Editing a minibinder against a mycobacterial anti-sigma factor antagonist

The target, an anti-sigma factor antagonist from Mycobacterium: MSAPDPISTSVEHLDGVAVLTVGGEIDLSTAPAFEAAIAEALAEGPQVLVVDLSAMEFLASSGVRVLAAAHENLGKSGQLAIVADSAVTRRPIQLLGLDKIVALYPTLDDALGALRTTAEE

The starting binder, 92 residues long: SNYVEFPKNLTDEEFDELMKNDPDFKEEYARRMPMVEVDESRFKSIEEVEAYVKKIDPNIEPLIIFDKETGVYAVIFESPEDREKFLKALNQ

The site on the target has a nonpolar middle, formed by Phe58, Pro92, Leu95 and Leu96, and a charged border that includes Glu25, Glu57, Arg65, Arg90 and Arg91. The starting binder covers the middle mainly with Tyr29, Arg32 and Met33 of its second helix. Its first helix sets Asp12, Phe15 and Asp16 against target Arg91, while its strands lie near target Arg65 and Leu96.

All structures and binding outcomes here are computed predictions, not measurements. Each candidate is made from the best design so far, called the reference, and compared with it. Edits always name binder residues.

Q: What happens with Arg32Lys and Thr70Lys?

A: The candidate underperforms in silico and is set aside. In the reference, Arg32 rests on target Phe58 and makes backbone hydrogen bonds with Ser61, while the binder's loop residue Thr70 has no lasting contact. The edited binder cannot be placed reliably, so its contacts offer no explanation.

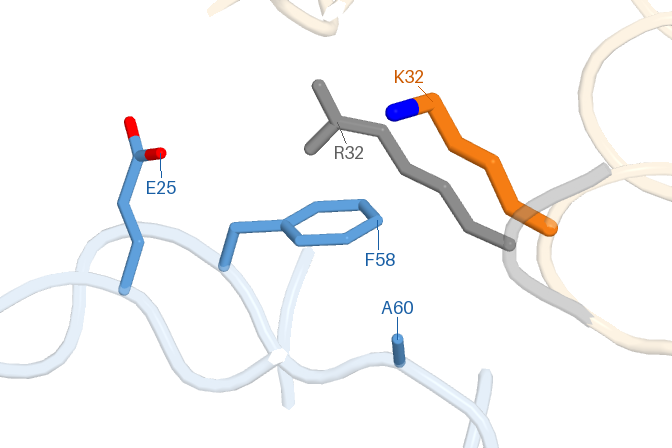
Arg32Lys beside target Glu25, Phe58 and Ala60, with the old side chain in gray, the new one in orange and target residues in blue. Here and below, any dashes link polar atoms that lie close in one sampled model; some don't hold up in repeat predictions, and the text doesn't count them.

Q: How does Arg32Lys fare with Pro80Trp?

A: The calculation strongly disfavors the pair, and the start remains the reference. Pro80, in the binder's fourth helix, has no consistent target partner. A bulky tryptophan might disturb the local structure, but no dependable binding position emerges, and neither edit can be singled out.

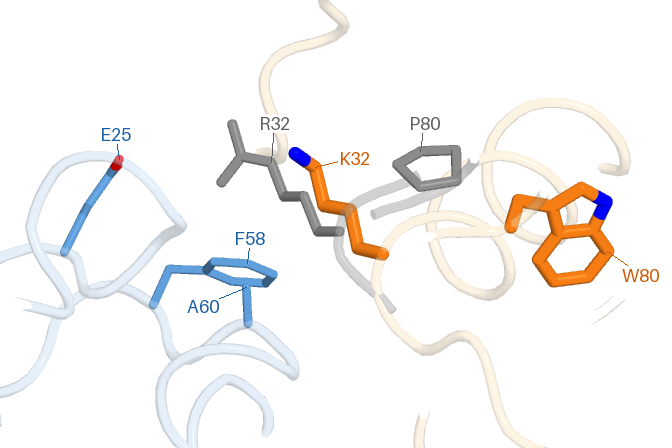
Arg32Lys and Pro80Trp, with target Glu25, Phe58 and Ala60.

Q: What do Pro34Leu and Pro62Ala do?

A: They outperform the start by a wide margin in silico, and both enter the new reference. In the loop after the second helix, Pro34 grazes target Ser61, and leucine also brushes Leu28. On the binder's second strand, Ala62 loses proline's faint contact with target Arg65.

The larger changes lie elsewhere. Binder Leu10 gains backbone hydrogen bonds with target Ser86 and Ala87 and settles against Val88, while the second helix gives up contacts with target Leu95 and Leu96 and a backbone bond to Ser61. Proline restricts the backbone, so removing one or both may let the binder seat differently.

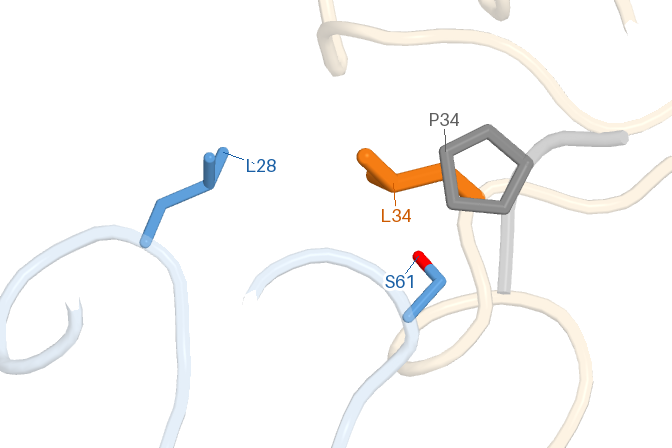
Pro34Leu near target Leu28 and Ser61.

Q: What follows from Phe15Val and Leu63Ala?

A: They are predicted to be very damaging and are dropped. Val15 still meets target Ala87 and Arg91, as phenylalanine does. On the second strand, however, Leu63 lies against target Leu96 in this reference, and alanine hardly reaches it. Binder Leu10 also loses its hold on the target's Ser86 to Val88 loop. The smaller side chains probably leave the interface underfilled.

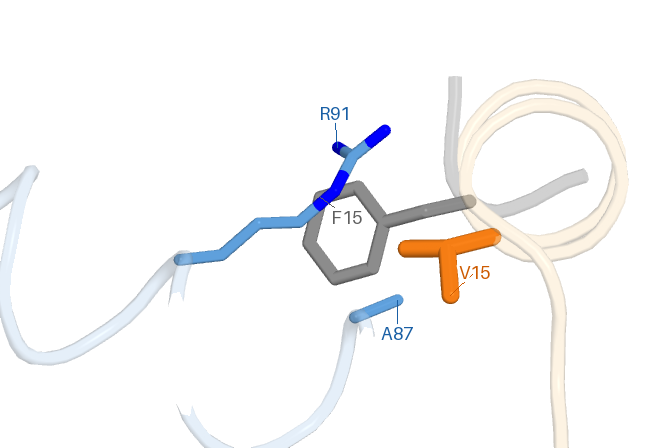
Phe15Val with target Ala87 and Arg91.

Q: How do Tyr3Phe and Lys8Ser compare with the reference?

A: They are predicted to be tolerated, with no clear gain, so the reference stays. Both sit in the binder's opening loop. Phe3 lacks the hydroxyl for tyrosine's hydrogen bond to target Glu25, and Ser8 touches target Glu57 without lysine's salt bridge. These polar links seem to add little, perhaps because water competes for them.

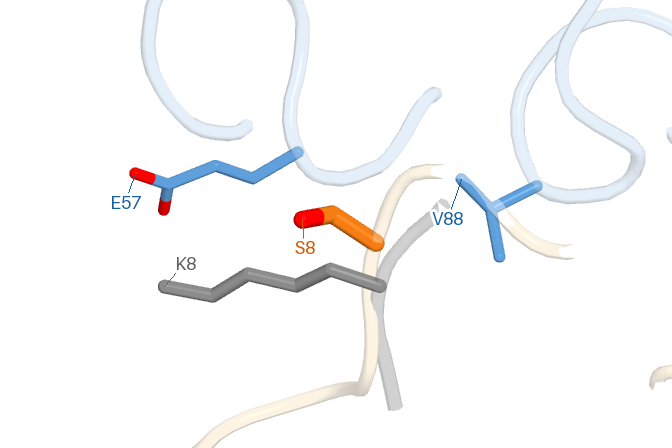
Lys8Ser with target Glu57 and Val88.

Q: What about Pro7Arg with Leu34Tyr?

A: This pair of loop edits is disfavored by the calculation and is not kept. Arg7, like proline, only skims the target near Val88. Tyr34 turns a glancing contact into a hydrogen bond with the backbone of target Leu28, but binder Pro80 loses its packing there. Binder Lys8 also leaves target Glu57 for Ser86. The new contacts apparently fail to repay those displaced.

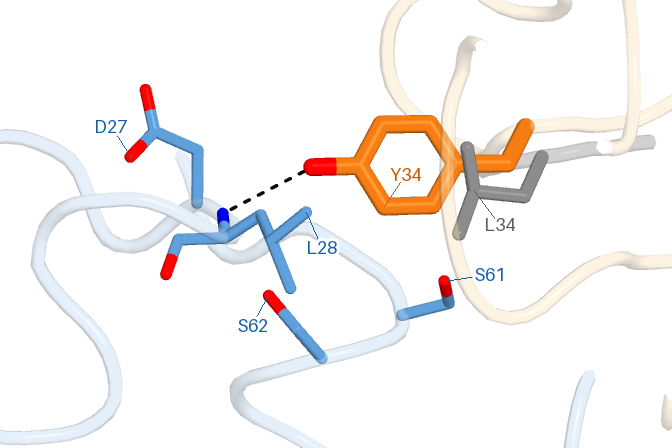
Leu34Tyr among target Asp27, Leu28, Ser61 and Ser62.

Q: What is the effect of Tyr29Trp and Ala30Leu?

A: The candidate underperforms in silico, leaving the reference unchanged. Trp29 keeps tyrosine's contact with target Phe58 and extends to Pro92, while its helix neighbor at position 30 engages the target as neither alanine nor leucine. The contacts do not explain the decline.

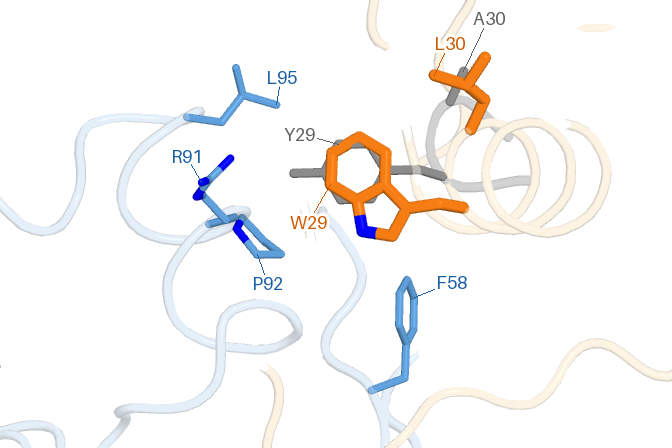
Tyr29Trp and Ala30Leu, with target Phe58, Arg91, Pro92 and Leu95.

Q: How does the binder respond to Leu10Ala and Leu34Lys?

A: The calculation heavily disfavors them, and they are discarded. Ala10 keeps the backbone bonds to target Ser86 and Ala87 but no longer covers Val88. Lys34 gains a hydrogen bond to target Ser61, while binder Lys8 and Leu63 lose target Glu57 and Leu96, respectively. Lost nonpolar packing is a plausible cause, though the new charge may contribute.

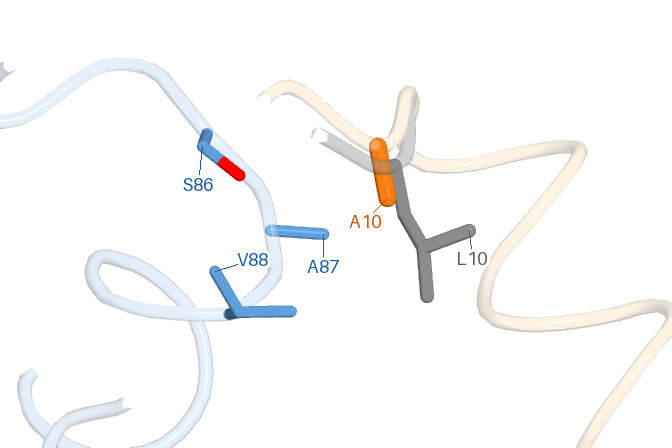
Leu10Ala beside target Ser86, Ala87 and Val88.

Q: What comes of Leu10Ser and Ile65Glu?

A: They are predicted to be severely damaging, and the reference holds. There, Leu10 sits on target Val88, and Ile65 reaches from the second strand to target Leu95. The candidate has no trustworthy placement, but a small polar side chain and a carboxylate would both be poor partners for these oily surfaces.

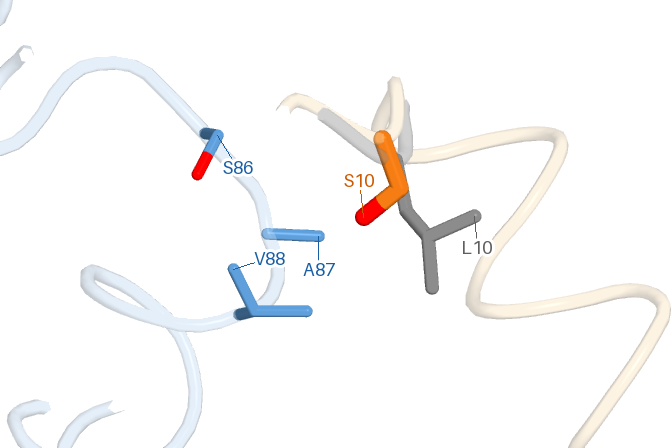
Leu10Ser beside target Ser86, Ala87 and Val88.

Q: How do Tyr3His and Met33Val fare?

A: They underperform badly in silico and are left behind. Met33 spans target Phe58, Ala60, Ser61 and Pro92, with a backbone hydrogen bond to Ser61, whereas valine meets only Pro92 and Leu95. His3 loses the hydrogen bond to target Glu25, and binder Ile65 and Glu78 lose their links to target Leu95 and Arg65. Since losing the Glu25 bond is tolerated in the Tyr3Phe candidate, the short, branched valine is the likelier cause.

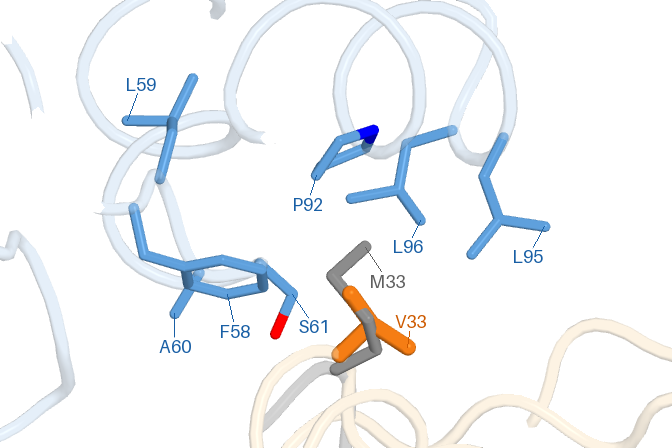
Met33Val amid target residues including Phe58, Ser61, Pro92 and Leu95.

Q: What happens with Met33Ala and Val36Ala?

A: The pair is strongly disfavored by the calculation and is not adopted. No reliable arrangement of the complex results. Val36, on the first strand, has no regular target contact, so suspicion falls on removing methionine's long side chain from the middle of the site. Val36Ala could still affect the binder's own fold.

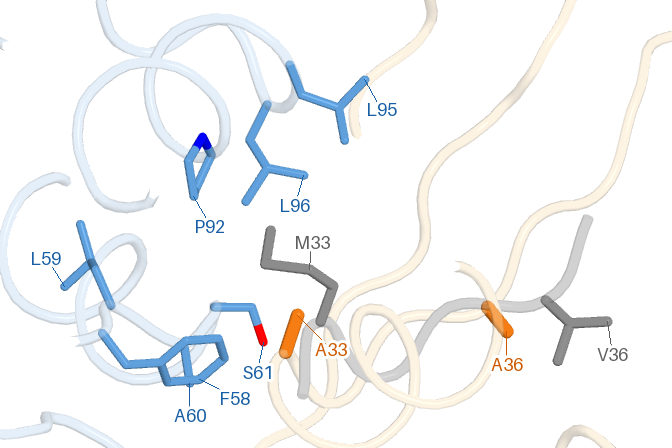
Met33Ala and Val36Ala, with target residues including Phe58, Ala60, Ser61 and Pro92.

Q: What do Glu5His and Arg32Lys do together?

A: They are predicted to be advantageous, and both join the reference. Glu5, in the opening loop, has no stable partner, but histidine leans on target Asp5 and hydrogen bonds to both it and Glu57. Lys32 preserves arginine's salt bridge to target Glu25 and its contact with Phe58, and adds packing against Glu25. Binder Lys8 loses its salt bridge to target Glu57.

Replacing a negative charge with a hydrogen bond donor beside acidic residues plausibly explains the gain. Arg32Lys also appears in two losing candidates built on the start, but it is never tested alone, so its share is unknown.

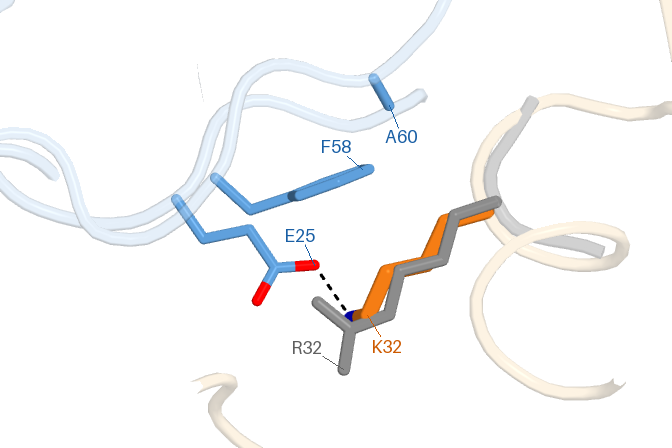
Arg32Lys with target Glu25, Phe58 and Ala60.

Q: What about Tyr29Leu with Ala74Ser?

A: This candidate underperforms the new reference in silico and is dropped. Leu29 still contacts target Phe58, and position 74, on the third strand, just brushes target Leu95 either way. The contacts show no cause, although leucine may fit Phe58 less well than an aromatic ring does.

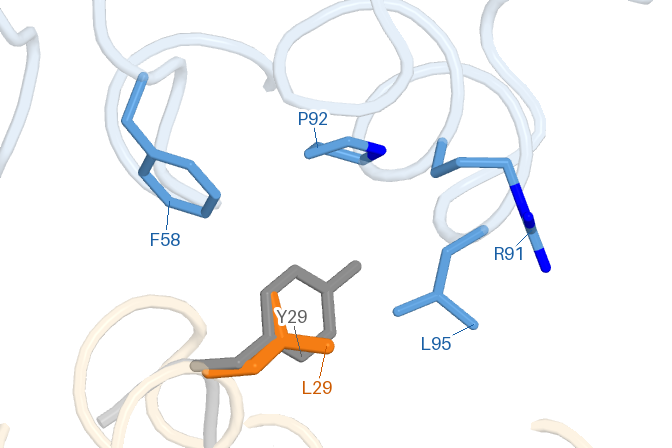
Tyr29Leu near target Phe58, Arg91, Pro92 and Leu95.

Q: What follows from Ile76Thr and Glu78Asp?

A: The calculation disfavors them, so neither is kept. Asp78, in a loop, retains the salt bridge to target Arg65. On the third strand, Ile76 covers target Leu95 and Leu96, but threonine reaches only Leu96, and binder Leu63 and Ile65 also lose their grip on these leucines. A smaller, more polar residue seems to loosen the whole nonpolar cluster.

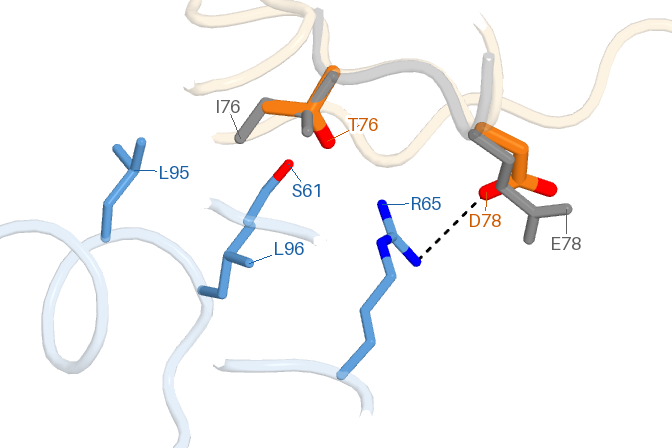
Ile76Thr and Glu78Asp, with target Ser61, Arg65, Leu95 and Leu96.

Q: How do Lys8Glu and Lys32Ala compare with the reference?

A: They are predicted to be highly damaging and go no further. The candidate's position on the target is uncertain, so only the old contacts offer clues. Glu8 would put a negative charge beside target Glu57, and Ala32 would give up the salt bridge to target Glu25 and probably the packing on Phe58.

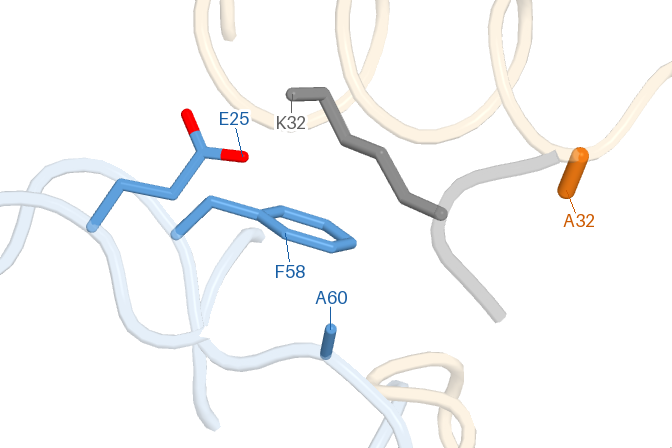
Lys32Ala, with the candidate laid onto the reference's pose, beside target Glu25, Phe58 and Ala60.

Q: What is the effect of Phe15Glu and Ile65Val?

A: The candidate falls far below the reference in silico and is discarded. Glu15 loses phenylalanine's contacts with target Ala87 and Arg91, and Val65 loses target Leu95. The binder shifts, and its Leu10 parts from target Ser86 and Val88. Glutamate might seem a natural partner for arginine, but this spot appears to need a broad nonpolar surface.

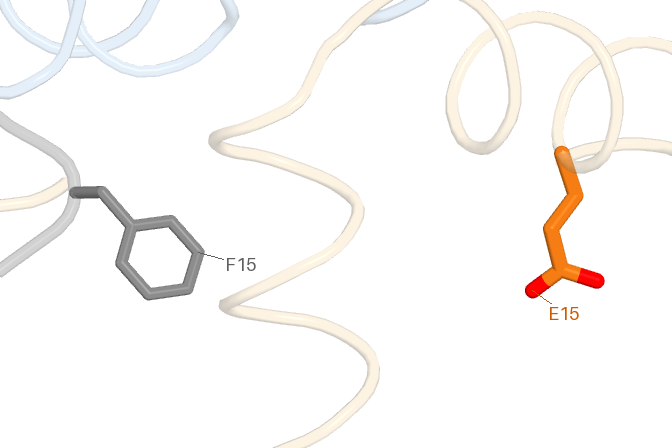
Phe15Glu, with the old binder laid onto the new pose and no target residue near enough to draw.

Q: What comes of His5Glu and Tyr29Trp?

A: They are disfavored by the calculation, and the reference stands. Restoring Glu5 removes the hydrogen bonds to target Asp5 and Glu57, while Trp29 reaches beyond target Phe58 to Arg91 and Pro92. This fits a useful role for His5 without proving it, since Tyr29Trp also features in an earlier loss.

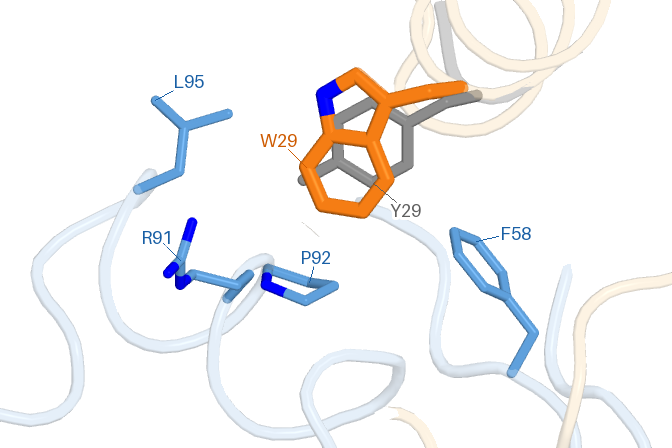
Tyr29Trp with target Phe58, Arg91, Pro92 and Leu95.

Q: How does the binder respond to Lys32Ile and Phe77Trp?

A: It underperforms in silico, and the edits are not retained. Ile32 still touches target Phe58 but cannot pair with Glu25, and binder Tyr29 and Met33 slip off Phe58. The binder's loop position 77 only grazes target Arg65 with either ring. The lost charge and disturbed helix packing are the likeliest reasons.

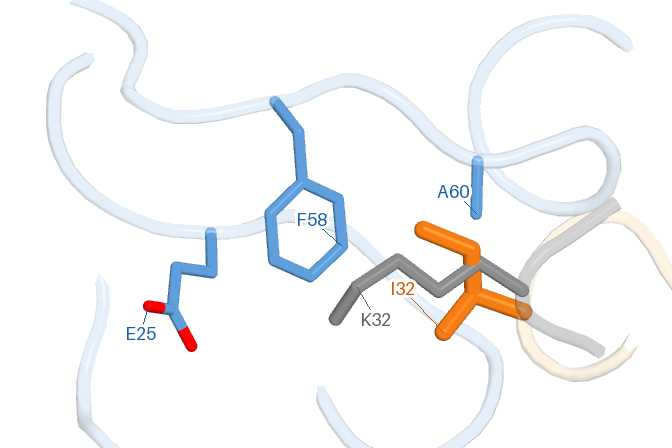
Lys32Ile beside target Glu25, Phe58 and Ala60.

The best design overall carries Glu5His, Arg32Lys, Pro34Leu and Pro62Ala. It far outperforms the start in silico, and its interface is predicted with confidence.

Its sequence: SNYVHFPKNLTDEEFDELMKNDPDFKEEYARKMLMVEVDESRFKSIEEVEAYVKKIDPNIEALIIFDKETGVYAVIFESPEDREKFLKALNQ

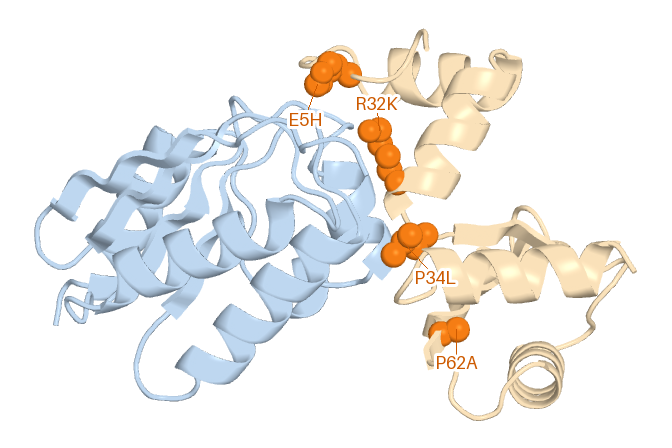
The whole final complex, with the target in pale blue, the binder in pale orange and side chains that differ from the start as orange spheres.

Because the edits come in pairs, what this target wants at any one position is an inference. In the middle of the site, the predictions favor well-fitted nonpolar side chains: a long, flexible Met33 across target Phe58 and Pro92, Tyr29 on target Phe58, and Leu63, Ile65 and Ile76 around target Leu95 and Leu96. Alongside, they favor Leu10 on target Val88, with backbone bonds to that loop, and an aromatic Phe15 against target Ala87 and Arg91. Leu34 and Ala62 together are preferred to the two prolines.

At the border, the favored design complements the target's charges. His5 offers hydrogen bonds to target Asp5 and Glu57, and a long, positive residue at binder position 32 pairs with target Glu25. Glu78 meets target Arg65, while Asp12 and Asp16, which no candidate varies, face the target's Arg90 and Arg91 patch.

The predictions argue against shrinking the nonpolar anchors or making them polar, removing the charge at binder position 32, and placing acids near target Glu57. Nor do they reward bulk for its own sake: candidates with Trp29 or Tyr34 make new contacts and are still disfavored.